# Side-chain requirements for a nanobody against a Pseudoalteromonas cupin

A phenylalanine on a loop near the N terminus was the most distinctive residue of the binding site on the target, a cupin from Pseudoalteromonas. All structures and binding effects described here were computed, and experimental measurements might differ from them.

Target sequence: MGSVQHATFKGLAITPLYKDDFEDVSLLHFKAGANMQISASGGAELLVLEGDVSEQSDVLVKHSWLRLPINSELNITAGKHGAKVWLKLGHLTDVNKQIERVQNA

Starting nanobody sequence: QVQLQESGGGLVQAGGSLRLSCAGSGRTDGISENAWFRQAPGKEREFVSSIVIAYKMLVYRDSVKGRFTIARDNAANAVYLQMNSLKPEDTAVYYCAAEDKALDKEYWGQGTQVTVSS

Predicted structure:
């Protein structure tokens, strides 16, 4: 259990891990079938820790890693057994070099 | 101490659109999440959509994803639900809800009727 948790009306728990002016890192716990849509305007990195999620028709299983460039949209839905994911947002906003690396991925 | 007021409901033909609004007043600075729920006659209240404010994270019921869009105007303390491609099955009283997670409190509006006719 993290230090602070937010529970949503639809069974998505958010545990903040780290935040500064450049990035926001959290753990997300999804109940089965729960979905999330978030703007990755500053880029996103997502690692599946438990369960699985669907992203743009692709299934991301445990230990799958997803990186999105700036101005992307992250749309995921947890599988039948839920999911636990690590999510980093915003880390590409102020660094053009990192933006170039992510966009070539 | 938070008051929510819905508006924008009405009668619309199938395939049409409506935009619901929810104005928040009172001590709204602690609100962490806004949501829309609906309740059809004889059925239990069901989740429609929500926005987690700090992350701008949007969540939708499967049956409305792609047709409905939730949005929030932070300066106005207002939440909207744009409903497109409406179906008779969307007929319900729609409720605006807000959660203050730090106080572990939920606030609810009085509801607005949406009726979708064939």
């Amino acid at each position: 259990m993290g230090s602070v948790q937010h529970a949503t009306f639809k069974g998505l728990a958010i545990t903040p891990l780290y935040k500064d002016d450049f990035e926001d890192v959290s753990l997300l716990h999804f109940k089965a079938g729960a979905n999330m849509q978030i703007s990755a305007s500053g880029g996103a990195e997502l690692l599946v820790l438990e369960g699985d999620v669907s992203e743009q028709s692709d299934v991301l299983v445990k230990h799958s890693w997803l990186r999105l460039p700036i101005n992307s949209e992250l749309n995921i839905t947890a599988g039948k057994h839920g999911a636990k994911v690590w999510l980093k947002l915003g880390h590409l906003t102020d660094v053009n070099k990192q933006i170039e690396r992510v966009q070539n991925a | 101490q938070v008051q929510l007021q819905e508006s924008g409901g009405g009668l619309v033909q199938a395939g049409g659109s409506l935009r619901l609004s929810c104005a928040g007043s009172g001590r709204t600075d602690g609100i962490s999440e806004n949501a829309w729920f609906r309740q059809a006659p004889g059925k239990e209240r069901e989740f429609v959509s929500s926005i987690v404010i700090a992350y701008k994270m949007l969540v939708y019921r499967d049956s409305v994803k792609g047709r409905f869009t939730i949005a929030r105007d932070n300066a106005a303390n207002a939440v909207y639900l744009q409903m497109n491609s409406l179906k008779p099955e969307d007929t319900a009283v729609y409720y605006c809800a807000a959660e203050d997670k730090a106080l572990d409190k939920e606030y609810w509006g009085q509801g607005t009727q949406v009726t979708v006719s064939s």

Numbering ran sequentially along each chain and followed no antibody convention. The phenylalanine, target Phe9, was surrounded by binder Glu33 and Ala35 of CDR1, Phe37 and Phe47 of the framework, and Ala97, Glu99 and Glu106 of CDR3. Nearby, CDR2 covered a hydrophobic patch that included target Ile14, Met36 and Ile38. Each design was made from, and compared with, the best sequence so far, termed the parent sequence.

## 1. Ser32Thr, Lys56Gly and Val59Ile

Together, Ser32Thr, Lys56Gly and Val59Ile improved predicted target engagement relative to the starting nanobody. In CDR2, Val59 had rested against target Lys10 and Asn35, whereas the larger isoleucine reached Thr8, Lys10 and Leu12. Binder position 32 still had no lasting contact, and position 56 still only grazed the target. The new nonpolar packing was a plausible cause, although no replacement was tested alone. All three were carried forward.

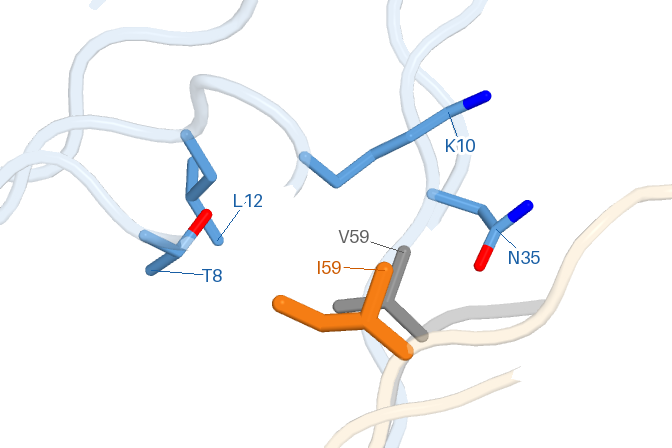
Val59Ile is shown with the old side chain in gray, the new one in orange, and target Thr8, Lys10, Leu12 and Asn35 in blue. The close-ups each come from a single predicted structure, whose polar contacts are dashed; a bond that most other predictions lack is treated as absent in the text.

## 2. Leu58Thr

Against the parent sequence, the Leu58Thr variant lost heavily on predicted affinity. Leu58 in CDR2 had leaned on target Gln37, and their backbones had shared a hydrogen bond. The variant could not be placed reliably on the target, so its contacts offered no explanation, and it was discarded.

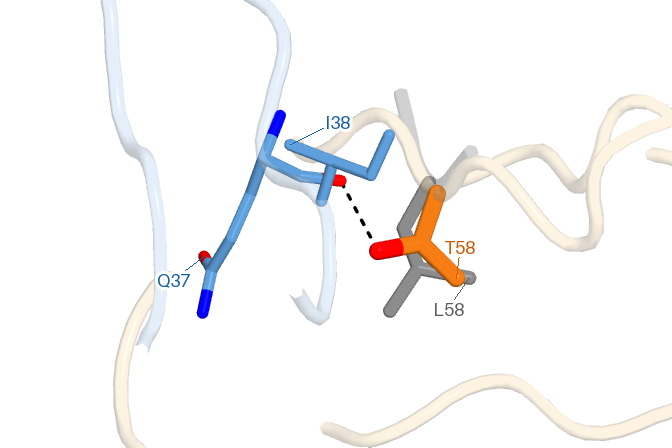
Leu58Thr is shown beside target Gln37 and Ile38.

## 3. Glu33Ala, Ala54Arg and Tyr55Leu

By the model's reckoning, Glu33Ala, Ala54Arg and Tyr55Leu gave a weaker binder than the parent sequence, which was retained. Glu33 had lain against target Thr8 and Phe9 and hydrogen-bonded to the Phe9 backbone. In CDR2, Tyr55 had touched target Ile14, while Ala54 had no consistent partner. The new binding geometry was uncertain, but alanine's inability to form the glutamate's hydrogen bond may have contributed.

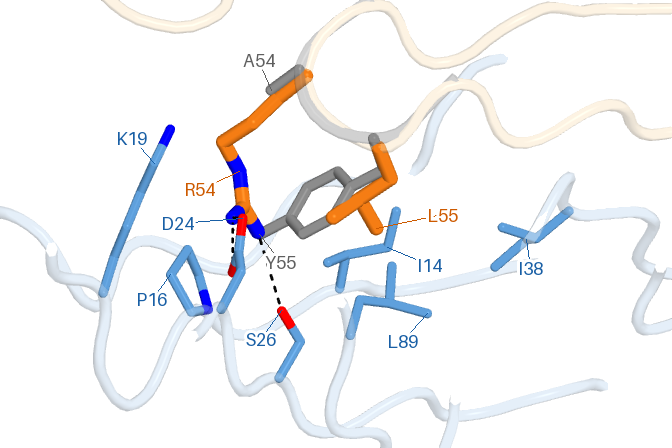
Tyr55Leu and Ala54Arg are shown among target residues including Ile14, Pro16, Lys19 and Asp24.

## 4. Gly56Ser, Ile59Val and Ala98Gly

With Gly56Ser, Ile59Val and Ala98Gly, engagement with the target was expected to weaken. Valine gave up target Thr8 and Leu12 and returned to its original contacts with Lys10 and Asn35, while binder positions 56 and 98 stayed at the margins of the interface. This fitted a preference for isoleucine at position 59 without proving it. The parent sequence stood.

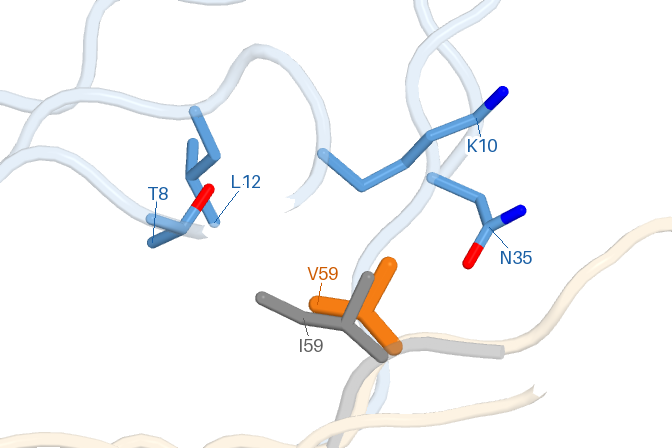
Ile59Val is shown with target Thr8, Lys10, Leu12 and Asn35.

## 5. Tyr55Trp, Ile59Asp and Ala98Glu

The computed verdict on Tyr55Trp, Ile59Asp and Ala98Glu was much poorer binding, and they were dropped. Tyr55 had contacted target Ile14, Ile59 had contacted Thr8, Lys10 and Leu12, and Ala98 in CDR3 had brushed Phe9. No dependable complex emerged. Substituting acids for two nonpolar residues may have been costly, as may the bulk of tryptophan.

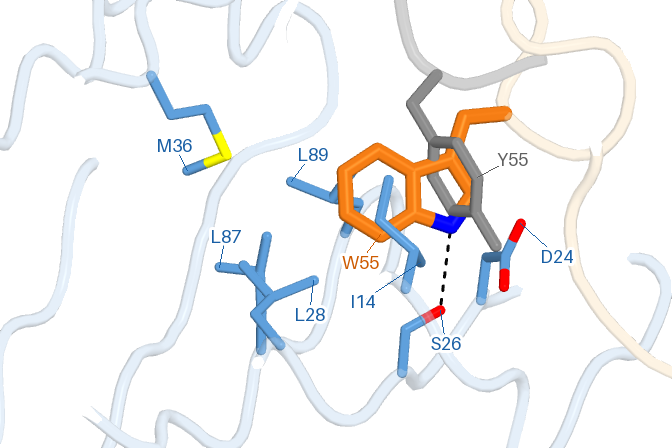
Tyr55Trp is shown near target residues including Ile14, Asp24, Leu28 and Met36.

## 6. Ala35Pro, Leu58Val and Ile59Leu

Ala35Pro, Leu58Val and Ile59Leu sharply reduced predicted engagement and were not kept. The original residues had spanned the site, with Ala35 against target Phe9, Leu58 against Gln37, and Ile59 against Thr8, Lys10 and Leu12. The variant's placement was unresolved. Proline lacks a backbone amide hydrogen and could have distorted the binder beside target Phe9, but the other replacements also changed the contact surface.

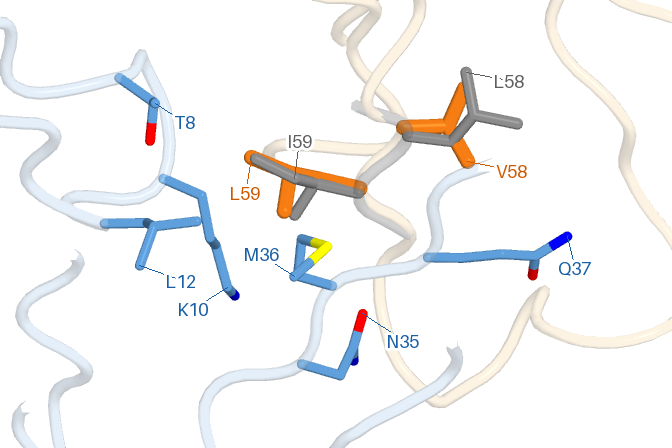
Ile59Leu and Leu58Val are overlaid on the parent's pose, near target residues including Lys10, Leu12 and Gln37.

## 7. Glu33Val

The Glu33Val variant fell far behind the parent sequence in predicted affinity and was rejected. No trustworthy arrangement was obtained. Glutamate had both packed against target Thr8 and Phe9 and hydrogen-bonded to the Phe9 backbone. Since valine is shorter and nonpolar, this single replacement suggested that the position needed reach, polarity or both.

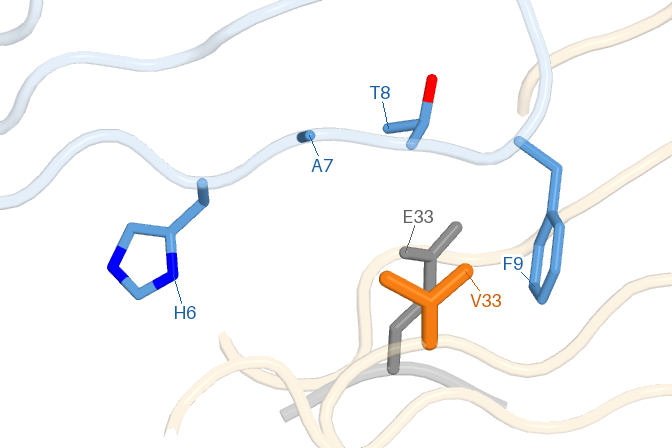
Glu33Val is shown beside target His6, Ala7, Thr8 and Phe9.

## 8. Met57Ile

In the model's estimation, Met57Ile made a much stronger binder than the parent sequence. The CDR2 methionine had extended to target Ile14, Leu28, Met36 and Ile38, whereas isoleucine met only Met36 and Ile38. The contacts alone therefore did not explain the gain. A compact, β-branched side chain may have fitted with less strain or sacrificed less flexibility on binding. This design became the parent sequence.

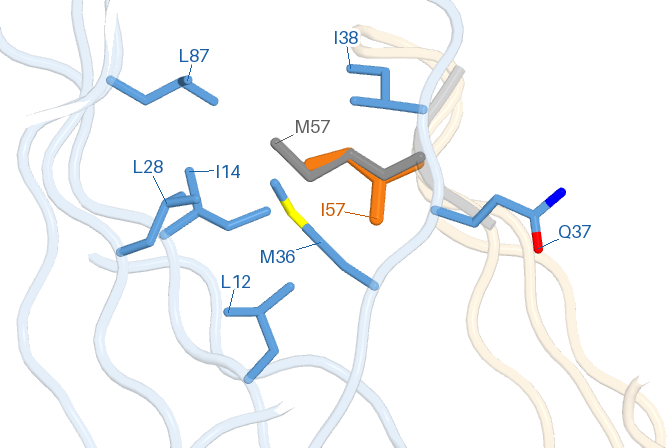
Met57Ile is shown among target residues including Ile14, Leu28, Met36 and Ile38.

## 9. Tyr55Gly and Ile57Phe

With Tyr55Gly and Ile57Phe, engagement was predicted to fade markedly. Phenylalanine spread beyond target Met36 and Ile38 to Ile14, Leu28 and Leu87, but glycine lost the tyrosine's contact with Ile14 and only skimmed Ile38. Hydrogen bonds from binder Glu33 to target His6 and from binder Lys65 to target Asn75 also disappeared. Wider hydrophobic contact apparently could not offset these losses, and neither replacement was kept.

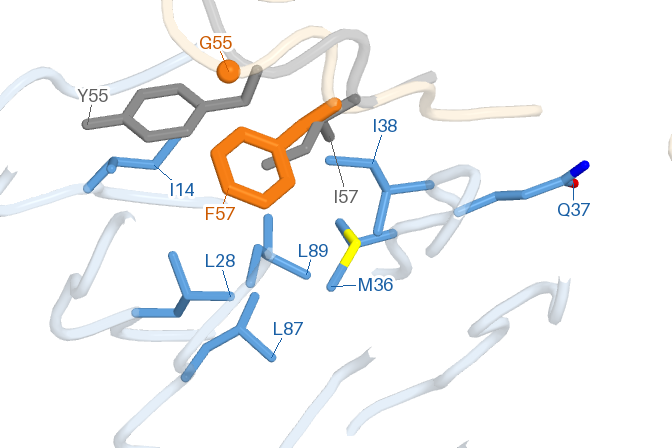
Ile57Phe and Tyr55Gly are shown with target residues including Ile14, Leu28, Met36, Ile38 and Leu87.

## 10. Tyr55Arg and Lys101Asn

For Tyr55Arg with Lys101Asn, the computed verdict was improved binding. Arginine, with its long aliphatic stem and charged tip, preserved the contact with target Ile14 and added a salt bridge to Asp24. In CDR3, Lys101 had scarcely reached target His6, whereas asparagine settled against it and hydrogen-bonded to the Gln5 backbone. That histidine also gained packing from binder Glu33 and Val52 and a hydrogen bond from binder Glu99. Either replacement could have supplied the benefit, and both entered the parent sequence.

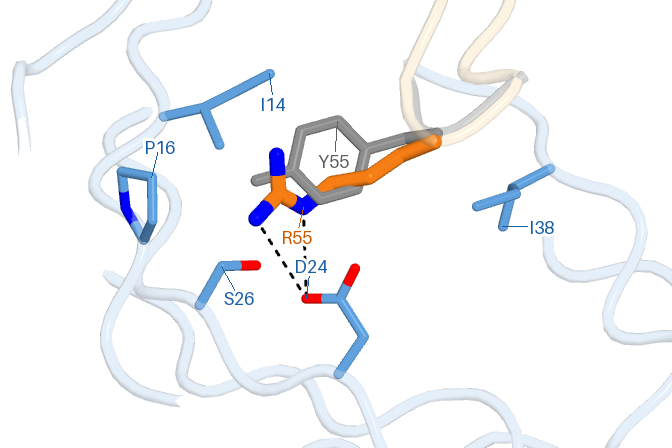
Tyr55Arg is shown with target Ile14, Pro16, Asp24, Ser26 and Ile38.

## 11. Val52Ile

The effect of Val52Ile was a large reduction in predicted engagement. This CDR2 position kept its contact with target Ile14 but exchanged His6 for Thr8. Binder Glu33 also lost its packing against the histidine, and binder Ile59 traded target Thr8 for Lys10. One extra methylene group seemed to have unsettled a closely fitted region, so valine remained.

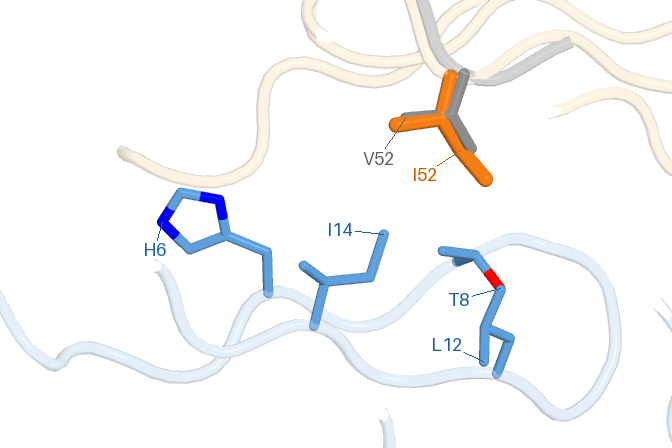
Val52Ile is shown with target His6, Thr8, Leu12 and Ile14.

## 12. Asp29Ser, Arg55Leu and Leu58Thr

The design combining Asp29Ser, Arg55Leu and Leu58Thr lost to the parent sequence by a wide margin in predicted affinity and was set aside. Asp29 in CDR1 had made no persistent contact, Arg55 had engaged target Ile14 and Asp24, and Leu58 had paired with target Gln37. The new interface could not be defined, but an uncharged leucine could not have sustained the salt bridge, which was one possible cause.

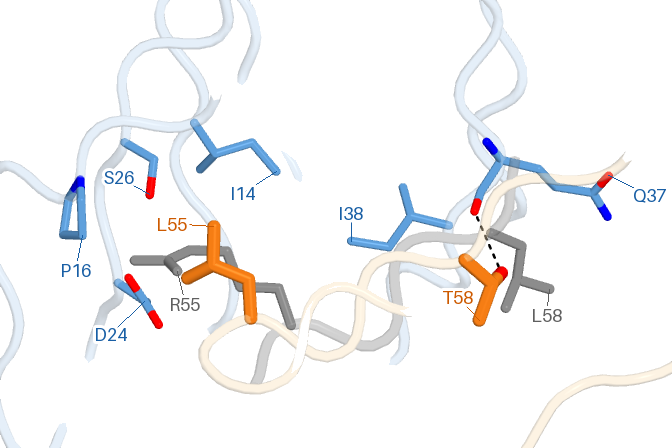
Arg55Leu and Leu58Thr are shown near target residues including Ile14, Asp24 and Gln37.

## 13. Leu58Thr and Lys105Glu

As modelled, Leu58Thr with Lys105Glu bound more weakly than the parent sequence, which stayed in place. Threonine preserved the main-chain pairing with target Gln37 and exchanged leucine's packing for a hydrogen bond to that residue's backbone. Position 105 in CDR3 had no stable target contact before or after its charge reversal, so the contacts gave no clear reason for the decline.

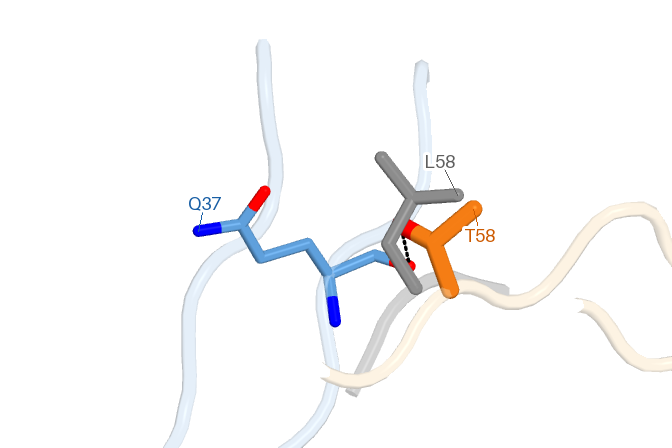
Leu58Thr is shown next to target Gln37.

## 14. Glu99Trp

The Glu99Trp variant's engagement was expected to fall steeply, and it went no further. Glu99 in CDR3 had hydrogen-bonded to target His6 while flanking Phe9. The tryptophan variant had no well-supported orientation on the target. Its bulky indole probably crowded the space around Phe9 and could not stand in for the carboxylate.

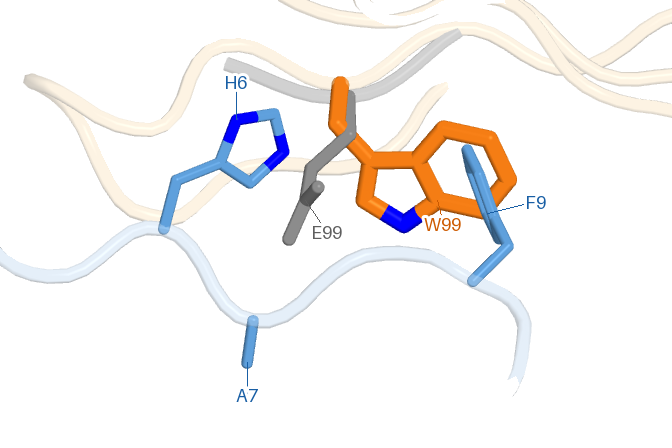
Glu99Trp is overlaid on the parent's pose, beside target His6, Ala7 and Phe9.

## 15. Leu58Thr

The computed verdict on Leu58Thr alone was essentially unchanged binding, and the parent sequence was retained. Threonine again swapped packing against target Gln37 for a hydrogen bond to its backbone while keeping the main-chain pairing, and binder Ile59 gained contact with target Lys10. This implicated Lys105Glu in the decline of design 13. The contrast with design 2 suggested that tolerance of threonine depended on the rest of the binder.

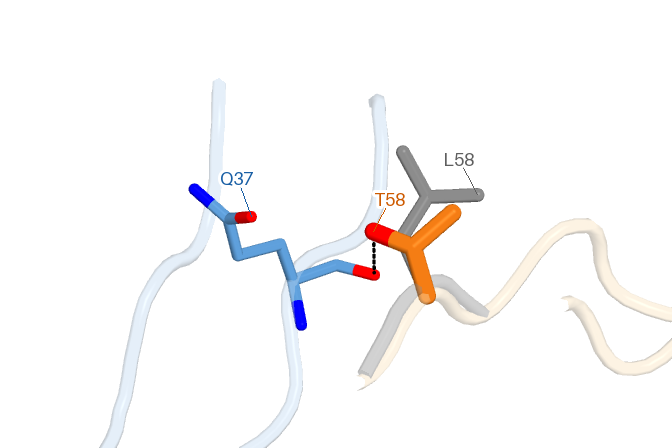
Leu58Thr is shown alongside target Gln37.

## 16. Ala35Ile

Ala35Ile greatly reduced predicted engagement and was not adopted. The alanine's methyl group had lain directly against target Phe9. Although the variant yielded no reliable complex, the simplest inference was that isoleucine occupied room needed by the aromatic ring.

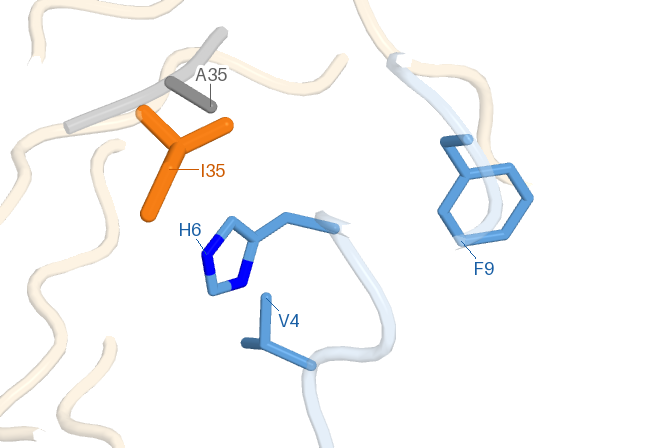
Ala35Ile is shown with target Val4, His6 and Phe9.

## 17. Asp29Ser and Arg55Leu

Against the parent sequence, Asp29Ser with Arg55Leu lost substantially on predicted affinity and was discarded. Binder position 29 still lacked a regular partner. Leucine maintained contact with target Ile14 but forfeited the salt bridge to Asp24, and binder Glu33 and Val52 lost their hold on target His6. Hydrophobic contact alone thus appeared insufficient at position 55, although an indirect effect of Asp29Ser was not excluded.

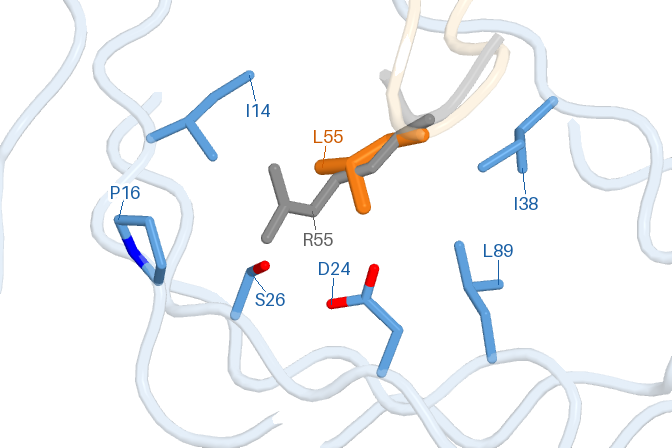
Arg55Leu is shown among target residues including Ile14, Pro16, Asp24 and Ser26.

## 18. Glu33Asp, Arg55Asn and Leu58Phe

By the model's reckoning, Glu33Asp, Arg55Asn and Leu58Phe produced a far weaker binder, leaving the parent sequence unchanged. Glu33 had held target His6, Thr8 and Phe9, Arg55 had held Ile14 and Asp24, and Leu58 had held Gln37. The new contacts could not be established. Aspartate's shorter reach, asparagine's lack of charge and phenylalanine's bulk were all possible causes.

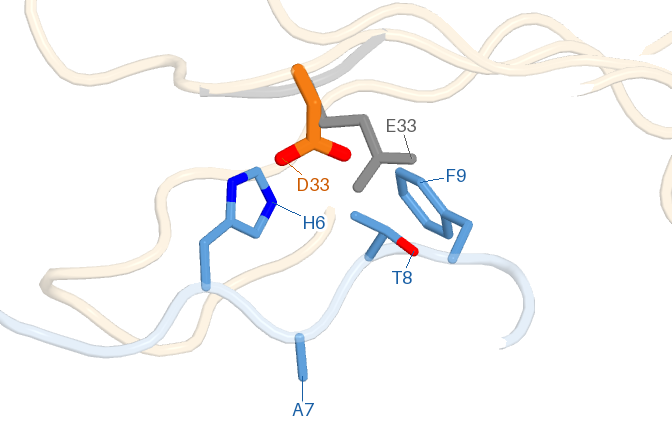
Glu33Asp is overlaid on the parent's pose, beside target His6, Ala7, Thr8 and Phe9.

## The resulting binder and the preferences of the site

Design 10 was the best overall and was predicted to bind far better than the starting nanobody. It carried Ser32Thr, Tyr55Arg, Lys56Gly, Met57Ile, Val59Ile and Lys101Asn.

Final sequence: QVQLQESGGGLVQAGGSLRLSCAGSGRTDGITENAWFRQAPGKEREFVSSIVIARGILIYRDSVKGRFTIARDNAANAVYLQMNSLKPEDTAVYYCAAEDNALDKEYWGQGTQVTVSS

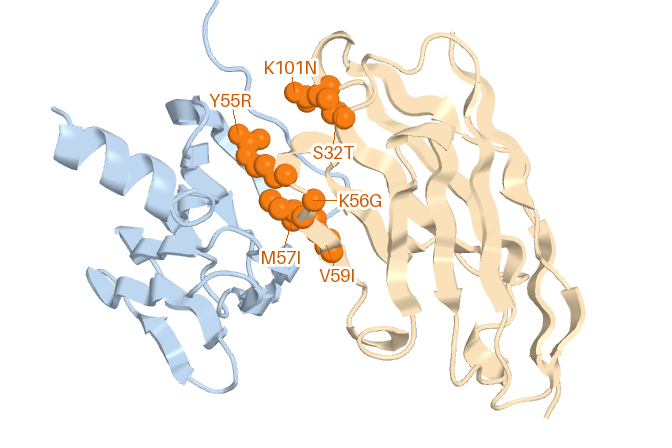
The whole final complex is shown with the target in pale blue, the binder in pale orange, and the side chains that differ from the start as orange spheres.

The predictions favored a close enclosure for target Phe9, built from the binder's small Ala35 and Ala97, aromatic Phe37 and Phe47, and glutamates 33, 99 and 106. Around target Gln5 and His6, they favored hydrogen-bonding side chains, supplied by binder Glu33, Glu99 and Asn101, with a compact valine at position 52.

Along the target's strands, the preferred binder had Ile57 against Met36 and Ile38, the only gain traced to a single replacement. Arg55, spanning target Ile14 and Asp24, and Ile59, against target Thr8 and Leu12, were supported only in combination with other replacements. Leucine was the safer choice at binder position 58, whose backbone paired with target Gln37.

The predictions argued against enlarging binder positions 35, 52 or 99 and against shortening Glu33, and less directly against removing the charge of Arg55 or reversing that of Lys105. Side chains of fitting size with well-placed polar groups appeared to suit this target better than added hydrophobic bulk.